Designing a nanobody against TFIIEalpha/SarR/Rpc3 HTH domain-containing protein

Target sequence: MKKLFVKALINVFGMDKEDAVAVARTVENVFDGKEEVEDMSIDKHVRSLFYELHRERLLKLRREEYKKKGKYIRKYYWSFNYEAIREEAYREHKEDEYRIYHRLPESAWLVHSYTT

Starting nanobody, numbered sequentially along the chain: EVQLLESGGGEVQPGGSLRLSCAASGFFVAHRPMSWYRQAPGKQREWVSTISLAGRTYYAESVKGRFTISRDNAKNTLYLQMSSLRAEDTAVYYCAAPRRFRTRKRYGDESFYDYWGQGTLVTVKP

In silico complex, binder last:
Amino acid sequence: MKKLFVKALINVFGMDKEDAVAVARTVENVFDGKEEVEDMSIDKHVRSLFYELHRERLLKLRREEYKKKGKYIRKYYWSFNYEAIREEAYREHKEDEYRIYHRLPESAWLVHSYTT
Amino acid sequence: EVQLLESGGGEVQPGGSLRLSCAASGFFVAHRPMSWYRQAPGKQREWVSTISLAGRTYYAESVKGRFTISRDNAKNTLYLQMSSLRAEDTAVYYCAAPRRFRTRKRYGDESFYDYWGQGTLVTVKP
Repeated sequence: MKKLFVKALINVFGMDKEDAVAVARTVENVFDGKEEVEDMSIDKHVRSLFYELHRERLLKLRREEYKKKGKYIRKYYWSFNYEAIREEAYREHKEDEYRIYHRLPESAWLVHSYTT
Repeated sequence: EVQLLESGGGEVQPGGSLRLSCAASGFFVAHRPMSWYRQAPGKQREWVSTISLAGRTYYAESVKGRFTISRDNAKNTLYLQMSSLRAEDTAVYYCAAPRRFRTRKRYGDESFYDYWGQGTLVTVKP
């Protein structure tokens, strides 16, 4: 599962592997083996990340409503979108390479260099 | 909505040090690559340094060993620590970020960045 999520992140966002692994660790640590996590329990920095992933369909958001002491309570729960993750993880790399290359000028190659 | 605000520029003698700050609002600096660029009078804007999402740092050859990029997630701020400054470092310095949560190792491609600050002037005296 983690390997598929990493591959989906690479394909969807054009991340290198190290960045995709870092994102995957952050997300999976929040879930901590659970199927769902409540939106309001997530630190604001991580929640921003979840919304970015949701925009690309990699996470799902479910709404729950109930009445408590005369007030309507709305809670939101995050989960992995396993179907979308699988689709993106297996998408053809050559096609994505053409789309990415078409949007970036050749001069962009000048900066690719060292690590710290 | 999204703003990048550079500060810390000024005049400095050769060999001196200066720390630039870039305060971000509307997004979190920890969740996308952040870069410094600079533009000297009459020249094209050039890439200086990048910190990746995972925290790796990259530098143009002309500044390697003298400049250090870093970020402070609690303050949502990007920094550039400059030391051993030279006359050729005189430029307006810009911070830049992509709108979307994504990373690419082609950090010198200006089209990758959607948000730019207004710049802060660094002058190294002759």

Every structure and every effect on binding described here comes from computation, not experiment.

1. Is the nanobody variant R32H+T103I better, worse or the same at binding the target as the starting design, our first reference? Prediction: Worse. In the reference, R32 in CDR1 forms a salt bridge with target E52, while T103 in CDR3 rests against target M15 and D19 and hydrogen-bonds to the latter. Histidine is mostly uncharged and isoleucine has no hydroxyl, so both polar links are at risk. The variant cannot be placed reliably on the target, and neither mutation can be blamed alone.

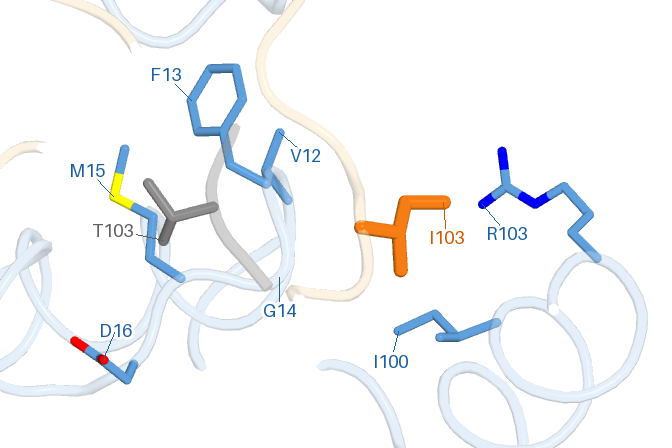
T103I overlaid on the reference pose near target F13, M15 and D16, with the old side chain gray, the new one orange and target residues blue. Each close-up shows one of several predicted models, with close polar atoms joined by dashes; the text follows the consensus of the predictions, so the two can differ.

2. Is it correct to say that T57L outperforms the reference? Prediction: No; performance is on par. Neither threonine nor leucine at this CDR2 position keeps a steady contact with the target, which may explain why the added hydrophobicity gains nothing. T57 stays.

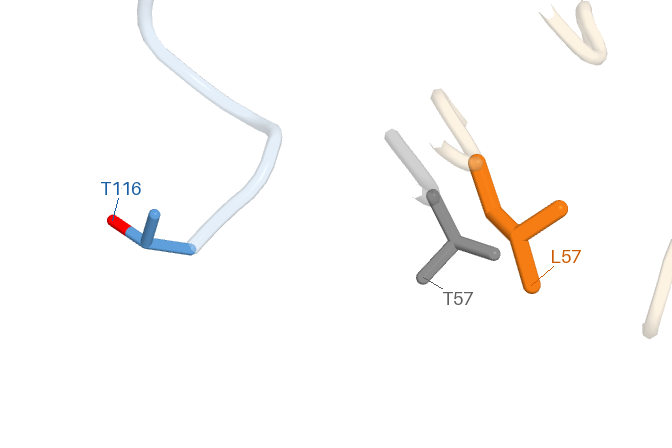
T57L, shown with target T116.

3. In which direction, if any, does T103Q+R106Y move binding? Prediction: Downward; binding deteriorates. Of these CDR3 residues, R106 only grazes target Y101 in the reference, whereas T103 engages target M15 and D19. Glutamine may be too long to reproduce threonine's hydrogen bond, but with paired mutations and no dependable pose, the cause remains open. The pair is dropped.

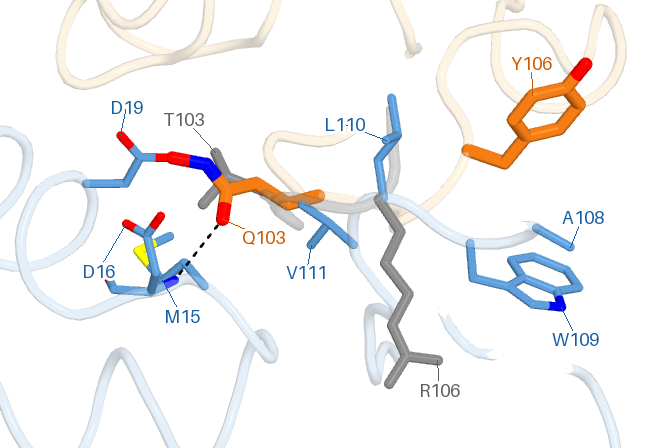
T103Q+R106Y, with target M15, D16, D19, W109 and L110.

4. Does S52K leave binding intact? Prediction: Yes, essentially untouched. Serine in CDR2 only brushes target D19; lysine lies against it and forms a salt bridge with target D16. However, the binder shifts, and its L53, T103 and K105 lose their packing against target V23, D19 and D16, respectively. These losses plausibly cancel the benefit of a positive charge beside an acidic patch. S52 stays.

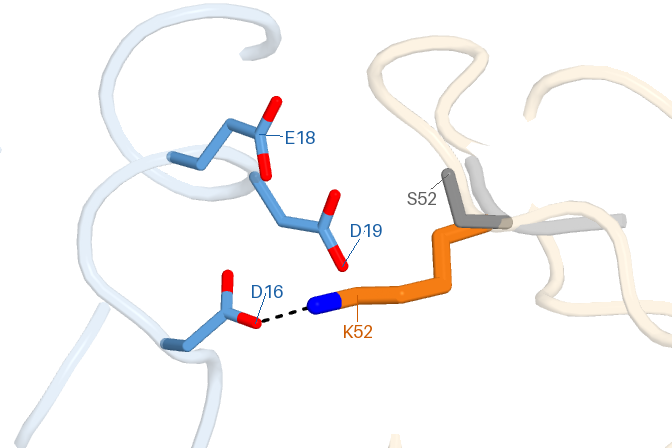
S52K, with target D16, E18 and D19.

5. Does R56N cost us anything in binding? Prediction: No cost; binding holds. Arginine in CDR2 packs against target E18 and pairs with its charge, while the shorter, neutral asparagine hardly reaches it in a shifted pose. The contacts do not explain why losing the salt bridge is tolerated. With no gain, the reference keeps R56.

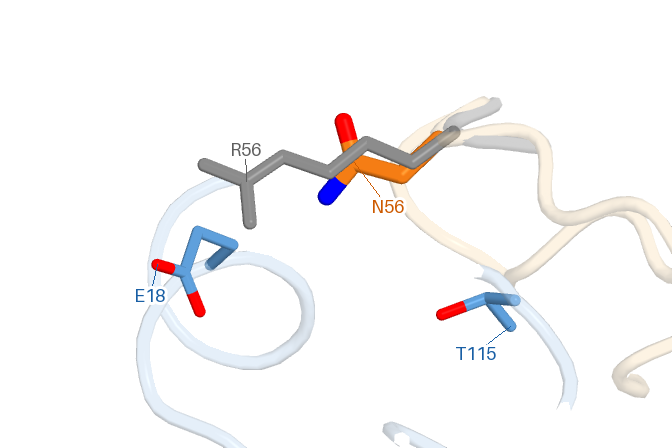
R56N, with target E18 and T115.

6. Should we expect Y107V to boost binding? Prediction: No, expect a decline. Y107 in CDR3 has no lasting contact with the target, yet the valine variant has no reliable pose. Direct contacts cannot account for this; perhaps the aromatic ring supports the shape of the loop. The starting design remains the reference.

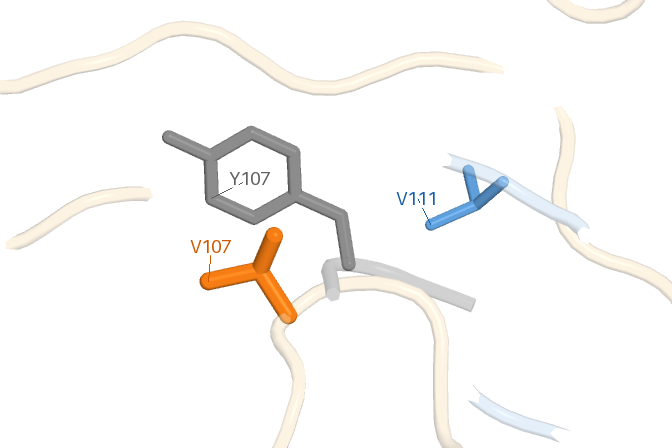
Y107V overlaid on the reference pose, with target V111.

7. Is H31F+Y59W better than, worse than or the same as the reference? Prediction: Better. H31 in CDR1 lies against target H45 and L49 and hydrogen-bonds to the H45 backbone. Phenylalanine gives up that bond but extends the packing to target T26 and V46, suggesting that this helical surface suits a larger, less polar ring. As the pose shifts, binder A30 meets target H45 and binder R56 reaches target D16 and D19, while binder L53, A54 and F101 lose some contacts. Position 59 in CDR2 has no steady contact before or after, though a contribution cannot be excluded. Both mutations enter the reference.

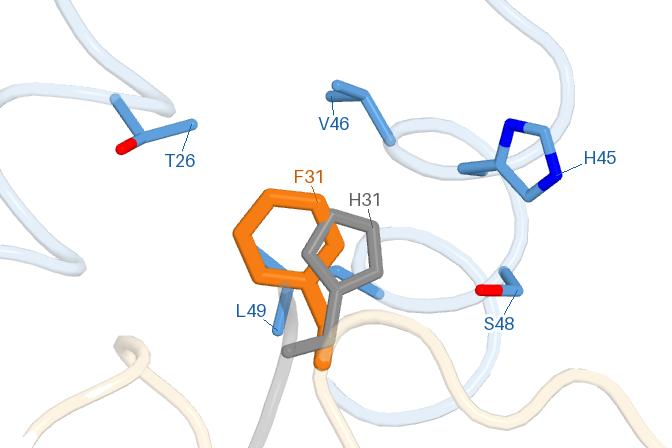
H31F, with target T26, H45, V46 and L49.

8. Is it correct to say that F101L outperforms the reference? Prediction: Yes, it does. In the current pose, F101 in CDR3 packs only against target F13. Leucine keeps that contact and adds target E52, so a smaller, branched hydrophobic side chain may fit more easily. The binder also moves, bringing its Y58 against target L104 and its R106 against target H102 and R103, while its R56 leaves target D19. F101L is carried forward.

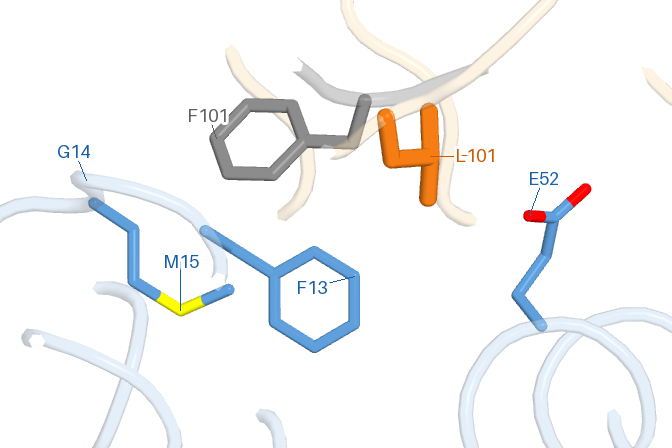
F101L, with target F13, M15 and E52.

9. In which direction, if any, does F31L move binding? Prediction: Downward; binding deteriorates. The phenylalanine ring spans target T26, H45, V46 and L49, but leucine retains only V46. Its CDR1 neighbors suffer too as the pose changes: F28 loses target K44 and S48, and A30 loses target H45. A broad ring at position 31 seems to help seat the whole loop. F31 stays.

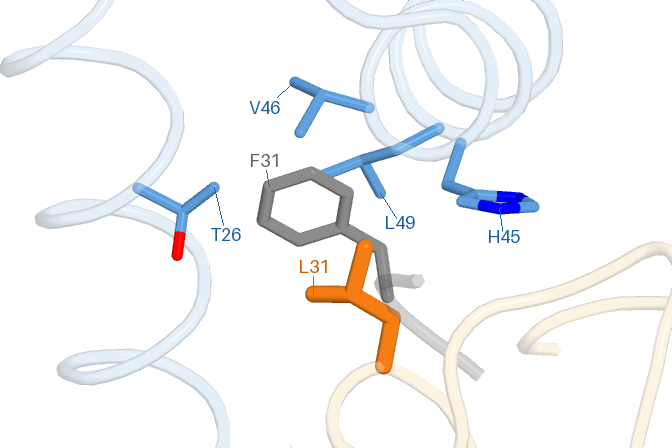
F31L, with target T26, H45, V46 and L49.

10. Does F31L+R56N leave binding intact? Prediction: No, it impairs binding severely. L31 now holds only target L49, and binder F28 and A30 lose the same contacts as with F31L alone. N56 replaces salt bridges to target D16 and E18 with a hydrogen bond to E18. The drop exceeds that of F31L alone, suggesting that arginine matters more here than in the starting design, perhaps because CDR1 is weakened. Neither mutation is kept.

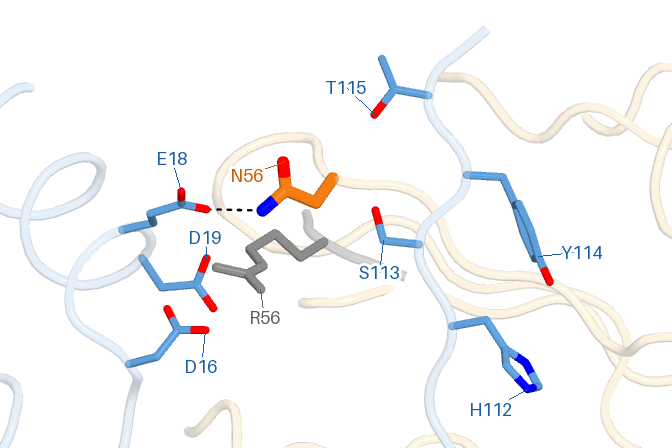
R56N, with target D16, E18 and D19.

11. Does F28Y+F31W cost us anything in binding? Prediction: No, it gains binding. W31 covers target T26, H45 and L49 and hydrogen-bonds to the H45 backbone. With its large ring and NH donor, tryptophan may combine the advantages of phenylalanine and histidine. Y28 keeps target H45 and S48 but loses K44 in this model. The pose shifts, bringing binder L101 onto target M15 while binder A30, W47 and L53 lose contacts. Both mutations join the reference, and their effects cannot be separated.

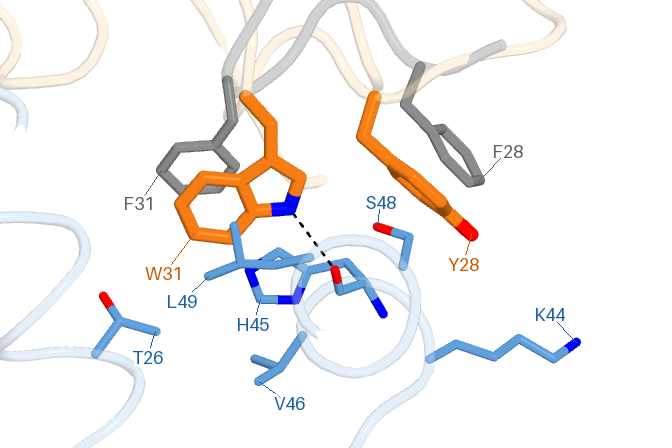
F28Y+F31W, with target T26, K44, H45, S48 and L49.

12. Should we expect A30E to boost binding? Prediction: Yes, a boost is likely. Alanine in CDR1 has no steady contact in the reference, whereas glutamate reaches target H45, lying against it and forming a hydrogen bond. A carboxylate is a good acceptor for a histidine NH, and this apparently outweighs binder W31 losing its packing against the same residue. A30E is carried forward.

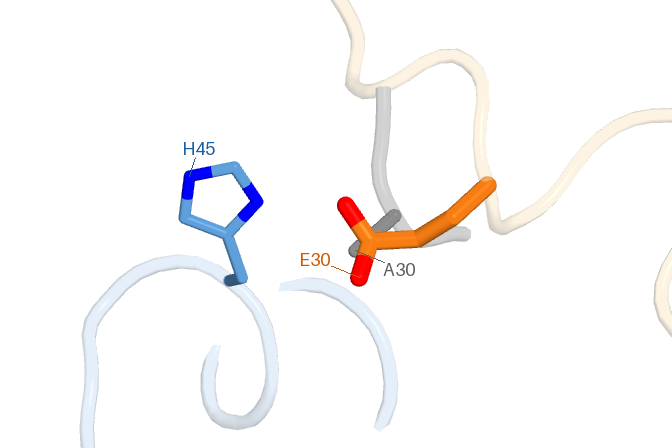
A30E, with target H45.

13. Is W31F+S52N better than, worse than or the same as the reference? Prediction: Worse. F31 packs against target T26, H45 and L49 but cannot hydrogen-bond to the H45 backbone, and binder E30 loses its packing there as the pose moves. In CDR2, S52 already hydrogen-bonds to target D19; N52 bonds to both E18 and D19, and binder L53 and Y58 add bonds to the same patch. Those gains appear not to repay the CDR1 losses. The reference stands.

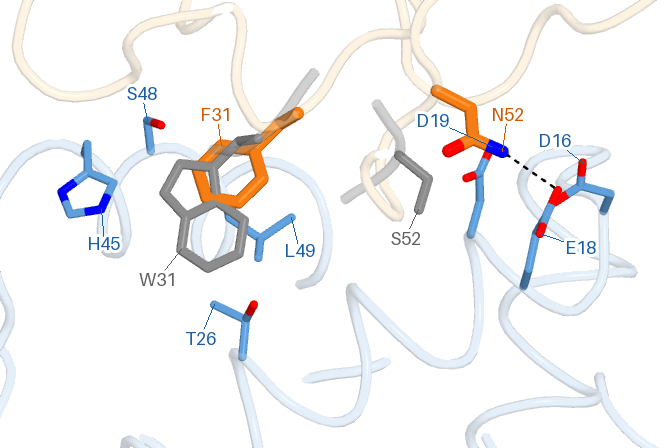
W31F+S52N, with target E18, D19, T26, H45 and L49.

14. Is it correct to say that S52N+R104S outperforms the reference? Prediction: No; performance is on par. N52 again bonds to target E18 and D19. The backbone of binder L53 gains a bond to D19, while binder A54 stops packing against it. Position 104 in CDR3 only skims the target near G14 with either side chain. Extra hydrogen bonds may bring little when the groups involved must give up bonds to water. Neither mutation is adopted.

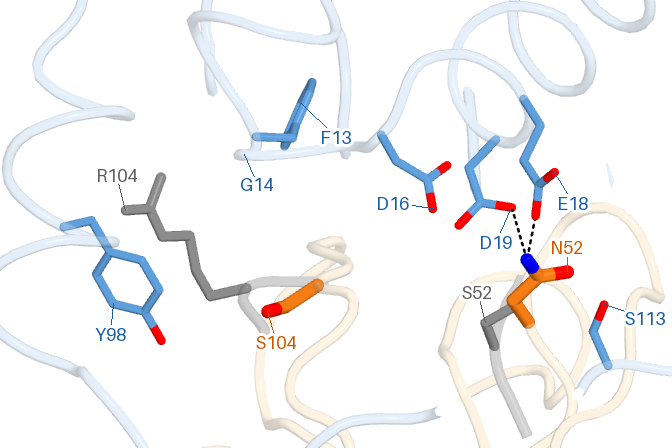
S52N+R104S, with target F13, G14, E18 and D19.

15. In which direction, if any, does R56K+R104S move binding? Prediction: No directional change. Lysine preserves the salt bridge to target E18 without arginine's packing, so a positive charge may be sufficient here. S104 has no steady contact, and neighboring binder T103 gains a hydrogen bond to the backbone of target G14. The reference is unchanged.

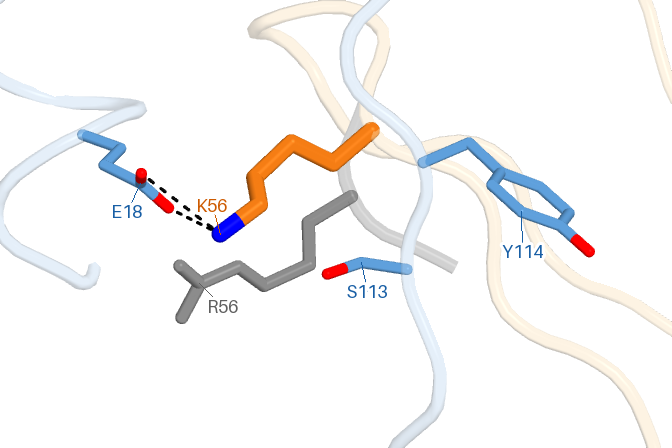
R56K, with target E18, S113 and Y114.

16. Does W31F+R104S leave binding intact? Prediction: No, it impairs binding. The bond from position 31 to the target H45 backbone disappears again, and in the shifted pose binder Y28 and E30 lose packing against target K44 and H45, respectively. Because R104S is peripheral and tolerated in variants 14 and 15, W31F is the likelier cause. W31 and R104 stay.

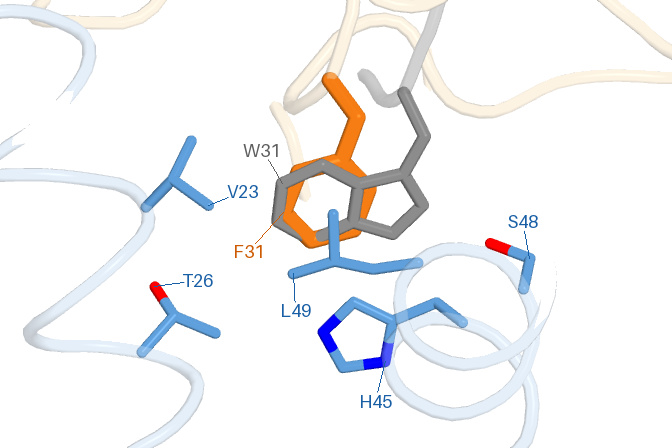
W31F, with target T26, H45, S48 and L49.

17. Does P33L+R104S cost us anything in binding? Prediction: No cost; binding holds. Neither proline nor leucine at CDR1 position 33 engages the target steadily, and S104 just brushes target G14. The pose adjusts: binder L53 gains a backbone bond to target D19 and binder R56 a salt bridge to target D16, while binder A54 leaves target E18. The rearrangement seems to balance out, and the pair is not kept.

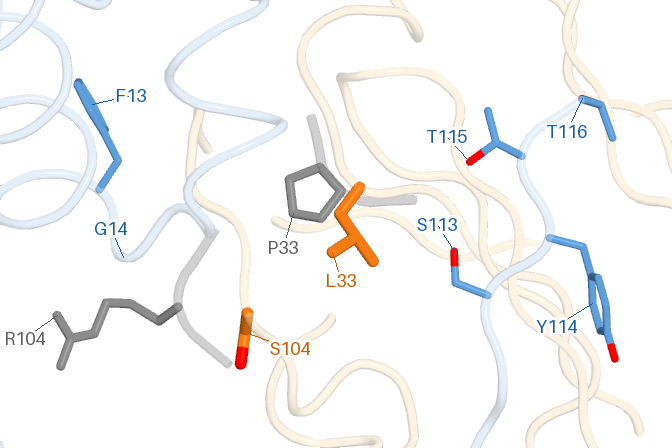
P33L+R104S, with target F13, G14 and S113 to T116.

18. Should we expect E30N+S52N to boost binding? Prediction: No, expect a steep decline. The shorter, neutral N30 scarcely reaches target H45, losing glutamate's hydrogen bond and packing. The pose shifts, and N52 makes its familiar bonds to target E18 and D19. Since S52N is tolerated in variant 14, E30N is the probable cause, consistent with the gain from A30E alone. Neither mutation is kept.

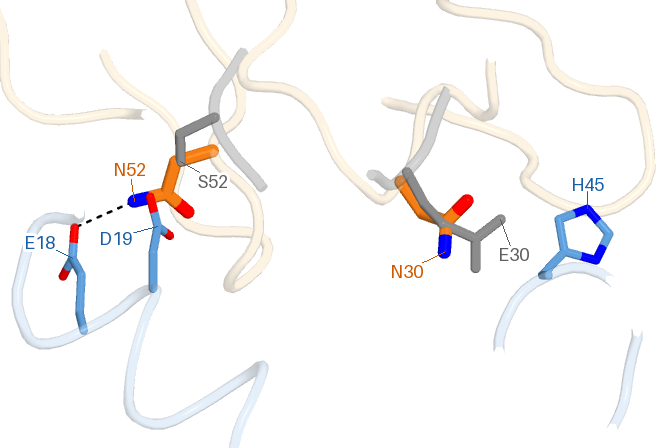
E30N+S52N, with target E18, D19 and H45.

The best design overall is variant 12, which carries F28Y+A30E+H31W+Y59W+F101L relative to the start. It is predicted to bind far better than the starting nanobody, with a confidently modelled interface.

Its sequence: EVQLLESGGGEVQPGGSLRLSCAASGFYVEWRPMSWYRQAPGKQREWVSTISLAGRTYWAESVKGRFTISRDNAKNTLYLQMSSLRAEDTAVYYCAAPRRLRTRKRYGDESFYDYWGQGTLVTVKP

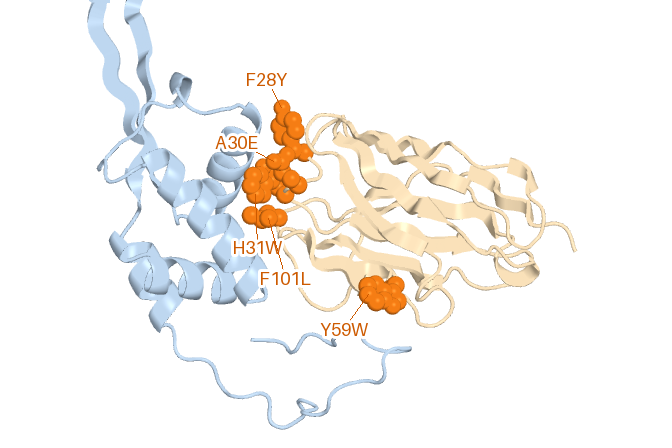
The final complex, with the target pale blue, the binder pale orange and side chains that differ from the start as orange spheres.

What does this target want from a binder? The predictions favor a CDR1 fitted closely around target H45. At binder position 31 they prefer a broad aromatic ring, ideally tryptophan, which covers target T26 and L49 and bonds to the H45 backbone. They favor glutamate at position 30 to engage the same histidine, with an aromatic residue at 28 lying along target K44, H45 and S48. In CDR3, leucine is preferred to phenylalanine at 101, against target F13, M15 and E52.

The favored design also keeps polar links from binder R32 to target E52, from binder S52 and T103 to target D19, and from a positive residue at binder position 56 to target E18. Adding further bonds to the target's acidic D16, E18 and D19 patch through position 52 brings no predicted gain. The predictions argue against leucine at 31, a return from tryptophan to phenylalanine there, a short neutral residue at 30, and valine at 107 despite that position's lack of steady contact. They also suggest caution in replacing binder R32 or T103, although that evidence comes only from paired mutations.